# Fitting an antibody to a DUF35 protein

An exposed patch of β-structure poses a mixed chemical problem. Its backbone needs precisely placed hydrogen-bond partners, while its greasy side chains need covering without stranding nearby charges. Here that patch belonged to a DUF35 domain-containing protein from Bifidobacteriaceae, and the binder was an antibody Fv.

Target: MERIDVYRGRPVEDEDGNTVQGPLELWRSFTGLAAPVTVSESPTESSHGVPVGYTVYIRSEEPTGVLDTDVIGLRGLMLPVDGLPAVWENPRGKHIGDVITVRIREG

Starting antibody: VH: EVQLVQSGAEVKKPGASVKVSCKASGYTFTDYEIHWVRQAPGQGLEWIGGINLEEDFVFYRRKFQGRVTMTADTSTSTVYMELSSLRSEDTAVYYCARLLTPDNRIFGYWGQGTLVTVSS VL: DVQVTQSPSSLSASVGDRVTITCRSSQSLSLGYGANALSWYLHKPGKAPQLLIYEASKRASGVPDRFSGSGSGTDFTLTISSLQPEDFATYYCQQYYTVNPTFGQGTKVEIK

The predicted pose of the binder on its target:
């Protein structure tokens, strides 16, 4: 289990009255799991497995409220949430939290 | 050789539940997630959710919250998906699928499909 | 959520024709290192879907050489170099970049 920080910009109005996202601020912190997602450059041995992202399992008794516009602080990285969260439960239907994907973006 | 064999077709009334089974063979059952995908008549493919057998948890698309349950029996290498509060729009062919690789949601192997018909 | 949109929705072609199907994503599917989180499936009525291509360009085991995938970022193409009678089917692209995989609407290929 590791700390998972969620950053969010607050809505603000620009000079024209349009609503835009303000600077990112720490919104909430959770605990969870981060499973690396890799691409293999070599098929022959234990793939070195270059991490290209993570599947992040965020623990919360209630739905986390994480948005697909939020940014995840994880392992020293700031990683935008990709897509909408999925529901995470145990096999008996008890809610555990949310599942999201984050990717390491390349420039 | 990886094989996924599903249970037979079902006819249900609105409001009922259906439980579809998917028996896996040809690999180490707990090494790969099993996912469920459906296709309604005249429509494309829609992902429902999956089960992680190694860590024993489920995850699914939020639209199914409160209606879908996924379980597994490791002694028979079988996964089950139960969909409750059925509506006519749940009429579809339901497929189980195993991932090609453990970490990416590429559906490498598929069951034969189970037709579920919801009609009054 | 990430949307993938296919074009065309259907096409008719003769045996031996070169067929091209496109898939466009609402956001980049690039994983880096030349990899993209996009797969292609073949689906015939009454049969299970069959994986053809993964990582945008890698052919799945047992898939004939006439099937190839290309593209990166937001734009992807499935090509059938010489259409065979057994290739009459609906083809789907699928993104696996996000935790909720999504499929294109499908492209029905009819053989004349």
């Amino acid at each position: 289990m590791e700390r998972i920080d969620v950053y969010r910009g607050r809505p603000v109005e620009d000079e024209d009255g349009n609503t835009v996202q303000g600077p990112l601020e720490l919104w909430r912190s959770f605990t969870g799991l981060a499973a690396p997602v890799t691409v293999s450059e070599s098929p022959t041995e234990s793939s070195h497995g270059v991490p290209v992202g993570y599947t992040v399992y965020i623990r919360s008794e209630e739905p986390t409220g994480v948005l697909d516009t939020d940014v995840i602080g994880l392992r020293g990285l700031m990683l935008p949430v990709d897509g909408l969260p999925a529901v995470w439960e145990n096999p008996r239907g008890k809610h555990i939290g949310d599942v999201i994907t984050v990717r390491i973006r390349e420039g | 050789e990886v094989q996924l064999v599903q249970s037979g077709a079902e006819v249900k009334k609105p409001g009922a539940s259906v439980k579809v089974s998917c028996k896996a063979s040809g690999y180490t059952f707990t090494d790969y997630e099993i996912h469920w995908v459906r296709q309604a008549p005249g429509q494309g493919l829609e992902w429902i959710g999956g089960i992680n057998l190694e860590e024993d948890f489920v995850f699914y698309r939020r639209k199914f919250q409160g209606r879908v349950t996924m379980t597994a029996d490791t002694s028979t290498s079988t996964v089950y998906m139960e969909l409750s509060s059925l509506r006519s729009e749940d009429t579809a062919v339901y497929y189980c699928a195993r991932l090609l690789t453990p970490d990416n949601r590429i559906f490498g192997y598929w069951g034969q499909g189970t037709l579920v018909t919801v009609s009054s | 959520d990430v949307q993938v949109t296919q074009s065309p929705s259907s096409l008719s072609a003769s045996v031996g024709d070169r067929v091209t199907i496109t898939c466009r994503s609402s956001q980049s599917l690039s994983l880096g290192y030349g990899a993209n989180a996009l797969s292609w499936y073949l689906h015939k009525p009454g049969k299970a879907p069959q994986l053809l291509i993964y990582e945008a360009s890698k052919r799945a085991s047992g898939v004939p050489d006439r099937f190839s995938g290309s593209g990166s970022g937001t734009d992807f193409t499935l090509t059938i170099s010489s259409l065979q009678p057994e290739d009459f089917a609906t083809y789907y692209c699928q993104q696996y970049y996000t935790v909720n995989p999504t499929f294109g609407q499908g492209t029905k290929v009819e053989i004349k």

Every structure here was predicted, and every verdict on binding was computed from those models rather than measured. H: and L: mark the antibody's heavy and light chains, each numbered sequentially; unprefixed residues belong to the target. The starting antibody served as the first lead.

## 1. L:Asn100 in CDR-L3

Mutating L: asparagine 100 to tyrosine brought a large predicted loss. The asparagine had hydrogen-bonded to the backbone of target Leu84, and the mutant could not be placed reliably. A bulky ring may not fit where a small amide reached the backbone.

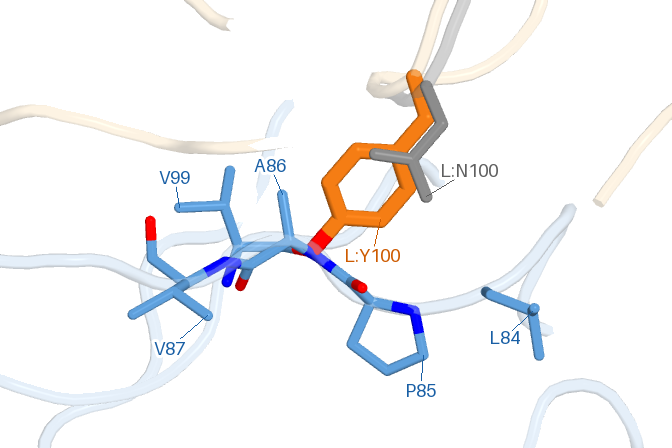
L:Asn100 to tyrosine, overlaid on the earlier pose near Leu84 and Pro85, with the old side chain gray, the new one orange and the target blue. Throughout, dashed lines are the polar contacts of just the one model drawn; the text counts only contacts that most of the models share.

## 2. H:Phe57 and L:Leu31

Changing H: phenylalanine 57 to serine and L: leucine 31 to tyrosine ranked far lower than the current lead. In CDR-H2, the phenylalanine had rested against target Tyr57 and Trp88; in CDR-L1, the leucine had met Val52 and Arg103. No dependable complex emerged, perhaps through lost aromatic packing, crowding by the tyrosine, or both.

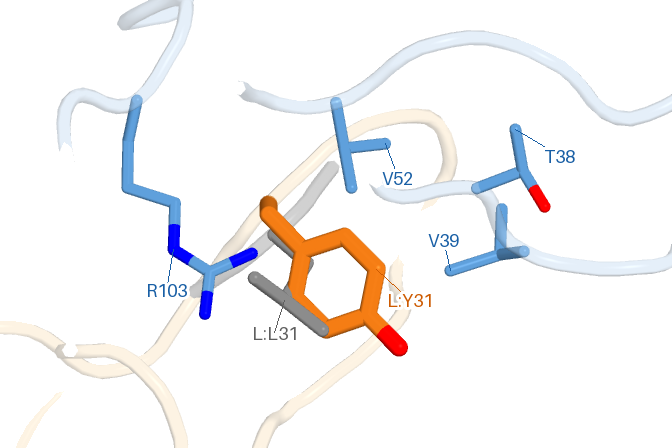
L:Leu31 to tyrosine, overlaid on the earlier pose beside target Val52 and Arg103.

## 3. H:Asp56 and H:Asp103

Together, H: aspartate 56 to isoleucine and H: aspartate 103 to asparagine were expected to hurt badly. H:Asp56 had lain against Pro91, while H:Asp103 in CDR-H3 had hydrogen-bonded to both the backbone and side chain of Thr38. The mutant's placement was uncertain. An amide might not sustain both bonds, though either mutation could be responsible.

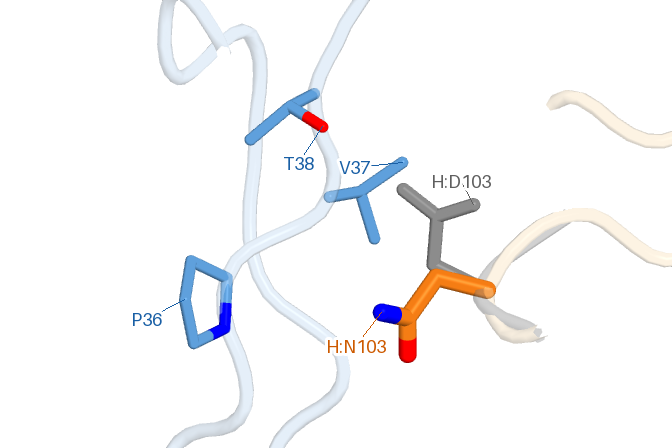
H:Asp103 to asparagine, overlaid on the earlier pose near target Val37 and Thr38.

## 4. H:Phe59 and L:Tyr33

The mutant combining H: phenylalanine 59 to histidine with L: tyrosine 33 to phenylalanine came out behind in the prediction. H:Phe59 had only grazed Val87 and Val99, and L:Tyr33 had covered Val50 and Val52. One ring became more polar and the other lost its hydroxyl, but without a trustworthy pose the cause stayed unclear.

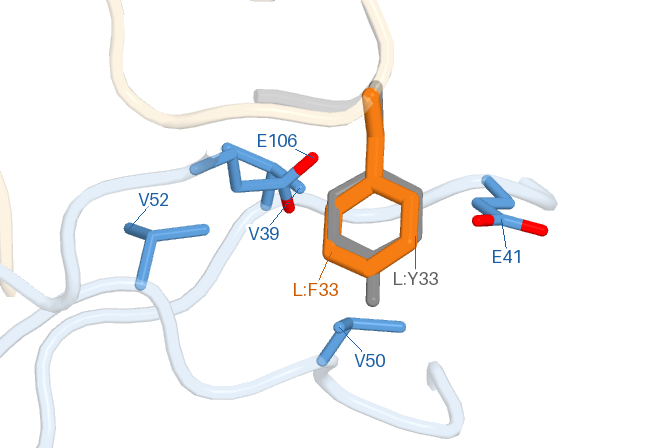
L:Tyr33 to phenylalanine, overlaid on the earlier pose by target Val50 and Val52.

## 5. H:Asp56 and L:Tyr97

Mutating H: aspartate 56 to glutamate and L: tyrosine 97 to leucine gave a predicted gain, and this mutant became the current lead. The glutamate merely brushed Asn90 and Pro91, loosening the aspartate's contact with the proline. The leucine kept the tyrosine's packing against Asp82 and Arg103 but lost its backbone hydrogen bond to Arg103, as did neighbouring L:Tyr96. H:Val58 also stopped packing against Glu89. These thinner contacts did not explain the gain.

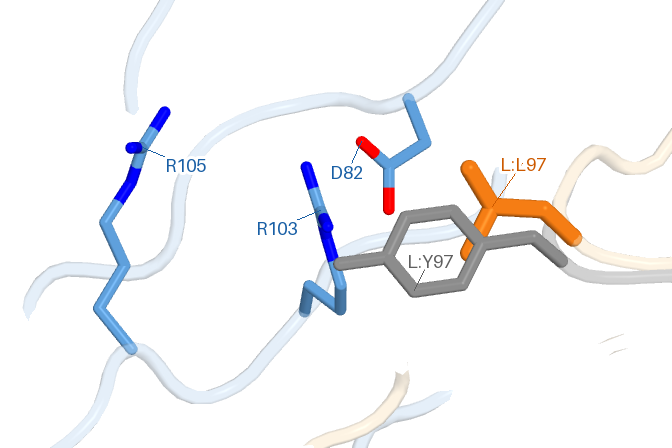
L:Tyr97 to leucine, with target Asp82, Arg103 and Arg105.

## 6. H:Phe57 and L:Leu31

H: phenylalanine 57 to proline, paired with L: leucine 31 to asparagine, fell far behind in the prediction. In the current lead, the ring met Tyr57 and Trp88, and the leucine now lay against Val39 and Val52. The mutant had no convincing pose. Both mutations probably sacrificed nonpolar packing, and proline may also have distorted CDR-H2.

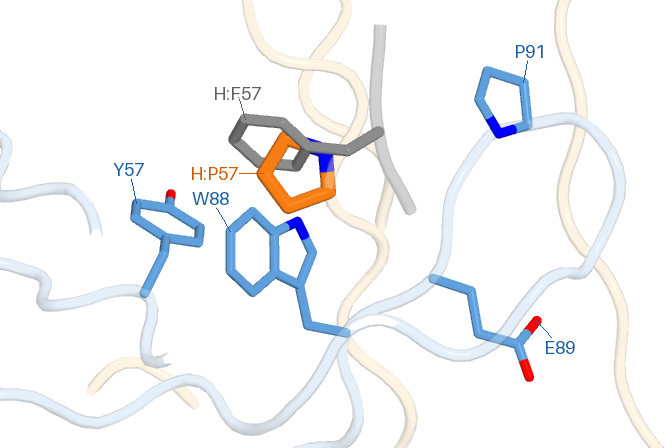
H:Phe57 to proline, overlaid on the earlier pose near target Tyr57 and Trp88.

## 7. L:Thr98 in CDR-L3

Changing L: threonine 98 to alanine ranked higher, and the mutation was carried forward. Threonine had pressed against Asp82 and Gly83, whereas alanine only skimmed them and Thr101. Removing a branched side chain may have let the loop settle more comfortably against the target.

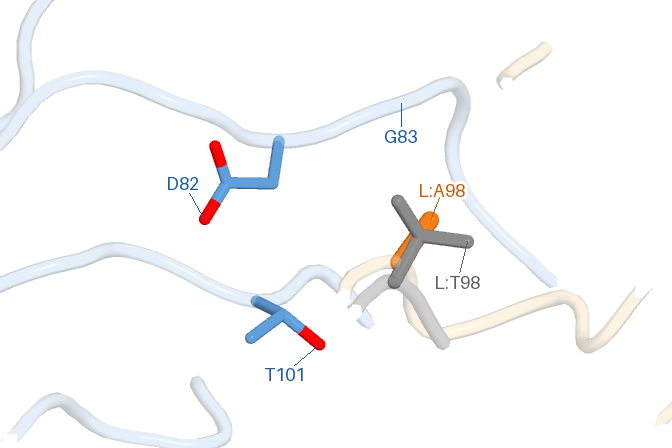
L:Thr98 to alanine, with target Asp82, Gly83 and Thr101.

## 8. H:Asn104 and L:Val99

Combining H: asparagine 104 to glutamine with L: valine 99 to isoleucine produced a large predicted loss. H:Asn104 had hydrogen-bonded to the Thr38 backbone. L:Val99 had nestled among Pro85, Ala86, Val99 and Ile100, its backbone bonded to Thr101. Each side chain grew by only one carbon, yet the pose became unreliable, possibly because the valine's niche was already full.

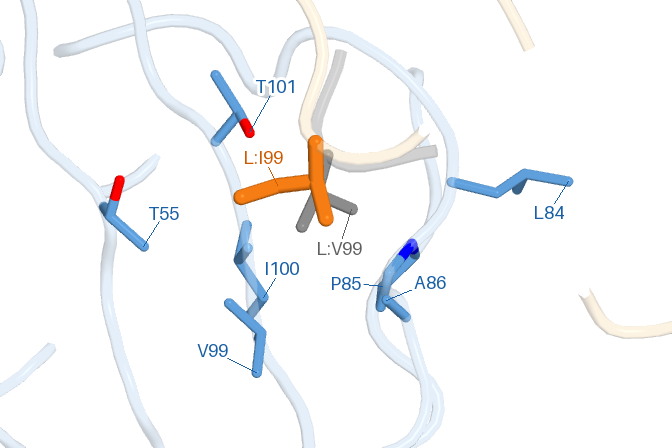
L:Val99 to isoleucine, among target Pro85, Ala86, Val99 and Ile100.

## 9. H:Asn104 and L:Glu55

With H: asparagine 104 to glutamine and L: glutamate 55 to aspartate, the ranking was about level, so the current lead stayed. The old residues' hydrogen bonds to the backbones of Thr38 and Ser40 disappeared. Glutamine just grazed Val37 and Thr38, and aspartate found no stable partner. Glutamine's tolerance here pointed to isoleucine as the likelier problem in mutant 8.

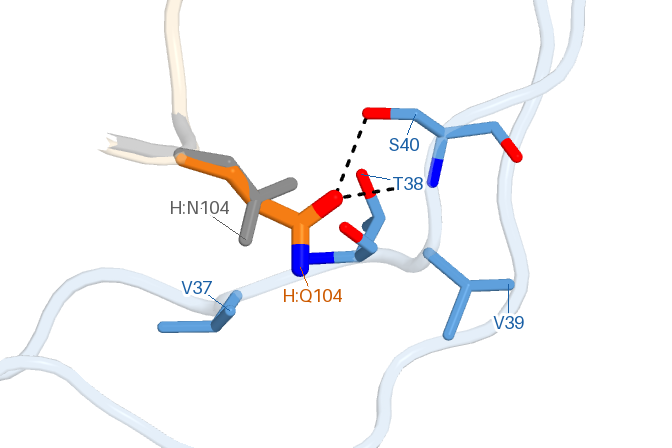
H:Asn104 to glutamine, with target Val37 through Ser40.

## 10. H:Asn104 and L:Leu31

Mutating H: asparagine 104 to serine and L: leucine 31 to aspartate was expected to hurt severely. The originals had bonded to the Thr38 backbone and covered Val39 and Val52, respectively; the mutant yielded no credible complex. Placing a charge against two valines was plausibly costly, although the serine's effect was not separated out.

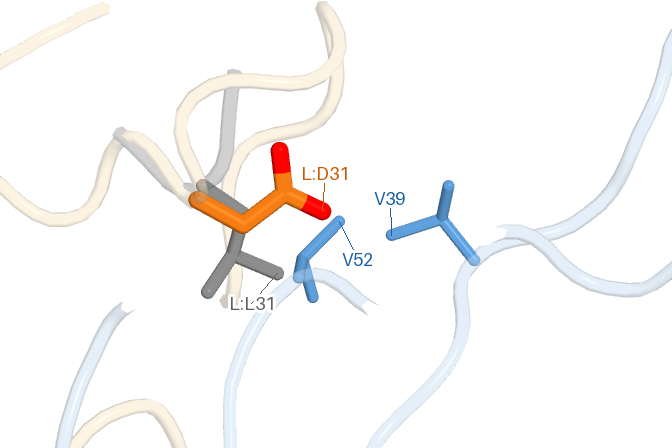
L:Leu31 to aspartate, overlaid on the earlier pose beside target Val39 and Val52.

## 11. H:Asp103 in CDR-H3

On its own, H: aspartate 103 to glycine ranked far lower. The carboxylate that had engaged Thr38 was gone, and the model no longer settled on a pose. This suggested an important polar anchor, though glycine's flexibility may also have loosened the loop.

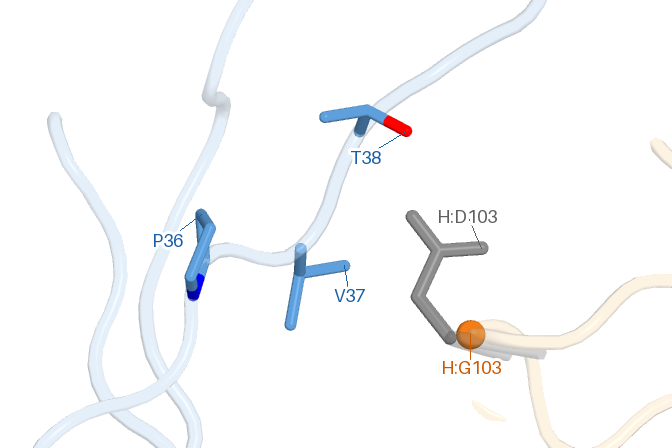
H:Asp103 to glycine, overlaid on the earlier pose near target Pro36, Val37 and Thr38.

## 12. L:Lys58 in CDR-L2

Changing L: lysine 58 to serine left the prediction essentially unmoved, and the mutation was not kept. Lysine had only brushed Ser40, and serine made no lasting contact, so there was apparently little to lose.

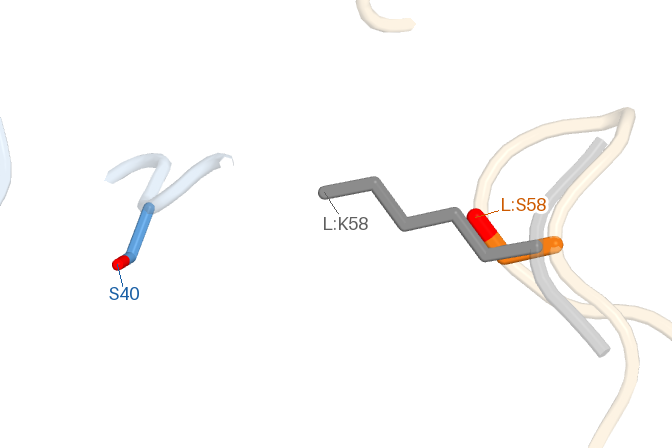
L:Lys58 to serine, with target Ser40.

## 13. L:Glu55 in CDR-L2

L: glutamate 55 to leucine ranked about even with the current lead, which was retained. A hydrogen bond to the Ser40 backbone gave way to a faint touch, and H:Asp103 lost its bond to the Thr38 backbone. New packing may have compensated: H:Leu100 and H:Thr101 reached Pro43, and L:Ser30 met Gly107.

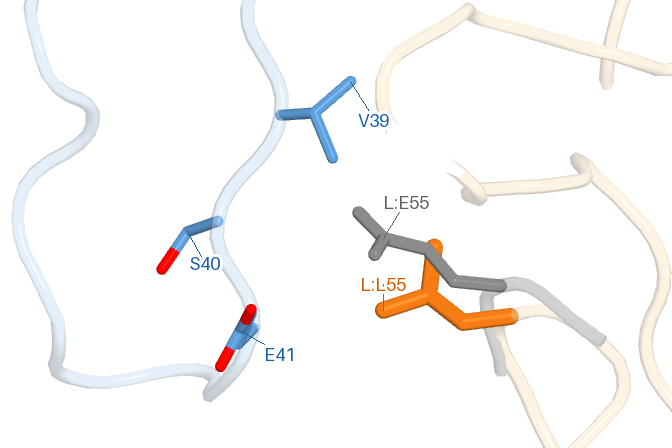
L:Glu55 to leucine, with target Val39, Ser40 and Glu41.

## 14. H:Glu33 and H:Asn104

The mutant carrying H: glutamate 33 to glutamine and H: asparagine 104 to glutamine came out ahead in the prediction and became the current lead. In CDR-H1, H:Glu33 had grazed Tyr57, while its replacement had no steady contact. H:Gln104 traded the Thr38 backbone bond for packing against Val37. Elsewhere, H:Phe57 gained contact with Leu33, and H:Val58 with Asn90. Removing a charge near the aromatic patch may have helped, but neither mutation was tested alone.

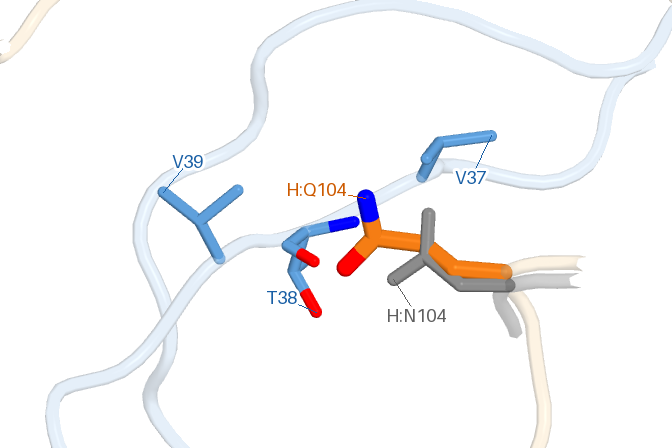
H:Asn104 to glutamine, with target Val37, Thr38 and Val39.

## 15. H:Phe57 and L:Ala98

Changing H: phenylalanine 57 to asparagine and L: alanine 98 to phenylalanine caused a steep predicted loss, with no reliable pose. A polar amide replaced the ring covering Leu33, Tyr57 and Trp88, while a large ring arrived where alanine had skimmed Asp82, Gly83 and Thr101. Lost packing and new crowding were both plausible causes.

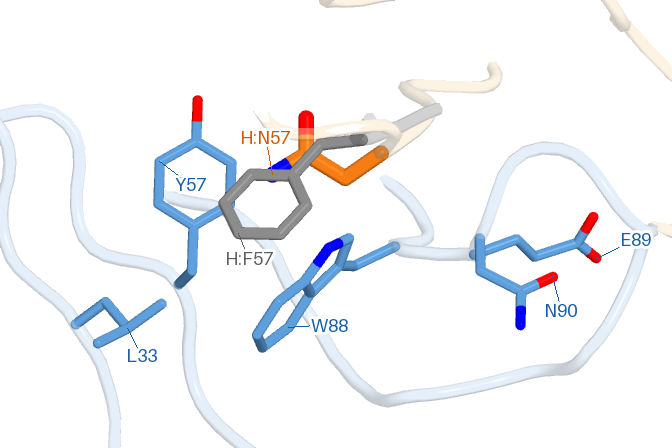
H:Phe57 to asparagine, overlaid on the earlier pose near target Leu33, Tyr57 and Trp88.

## 16. H:Phe57 and H:Phe59

H: phenylalanine 57 to methionine plus H: phenylalanine 59 to methionine was roughly neutral in the prediction, and neither was adopted. H:Met57 held on to Tyr57 and Trp88 but lost Leu33. H:Met59 packed against Tyr57 and Val99, whereas the ring had only grazed Val87 and Val99. Flexible nonpolar side chains apparently could stand in for this aromatic pair.

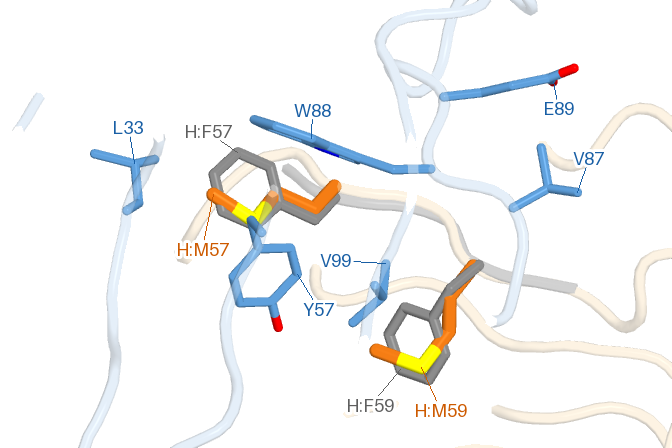
H:Phe57 and H:Phe59, each to methionine, with target Leu33, Tyr57, Trp88 and Val99.

## What this target wants from a binder

Mutant 14 was the best design and ranked far above the start, with a confidently predicted interface. It carried H:Gln33, H:Glu56, H:Gln104, L:Leu97 and L:Ala98.

Final antibody: VH: EVQLVQSGAEVKKPGASVKVSCKASGYTFTDYQIHWVRQAPGQGLEWIGGINLEEEFVFYRRKFQGRVTMTADTSTSTVYMELSSLRSEDTAVYYCARLLTPDQRIFGYWGQGTLVTVSS VL: DVQVTQSPSSLSASVGDRVTITCRSSQSLSLGYGANALSWYLHKPGKAPQLLIYEASKRASGVPDRFSGSGSGTDFTLTISSLQPEDFATYYCQQYLAVNPTFGQGTKVEIK

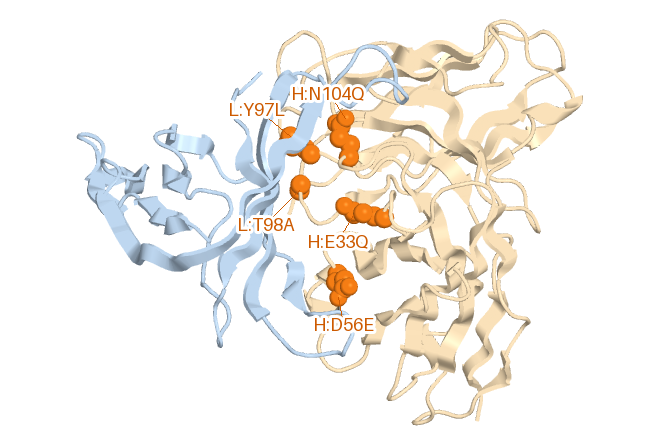
The final complex, with the target pale blue, the antibody pale orange and side chains that differ from the start as orange spheres.

In this model, H:Val58 and H:Tyr60 paired backbone to backbone with Glu89 and Val87, and H:Arg62 formed a salt bridge with Asp98. These contacts were present from the start, and no mutation probed them.

Around them, the predictions favored a sizeable nonpolar side chain at H:57, against Tyr57 and Trp88, and compact hydrogen-bonding groups at H:Asp103 and L:Asn100, facing Thr38 and the Leu84 backbone. Alanine was preferred to threonine at L:98. Paired mutants gave less direct support for valine at L:99 in its hydrophobic niche, leucine at L:97 beside Asp82 and Arg103, and L:Leu31 and L:Tyr33 over Val52. The CDR-L2 positions near Ser40 tolerated change.

The predictions disfavored designs that added bulk at L:98 through L:100, put polar residues at H:57 or L:31, placed proline at H:57, or replaced H:Asp103. Fit appeared to matter more than the sheer amount of contact.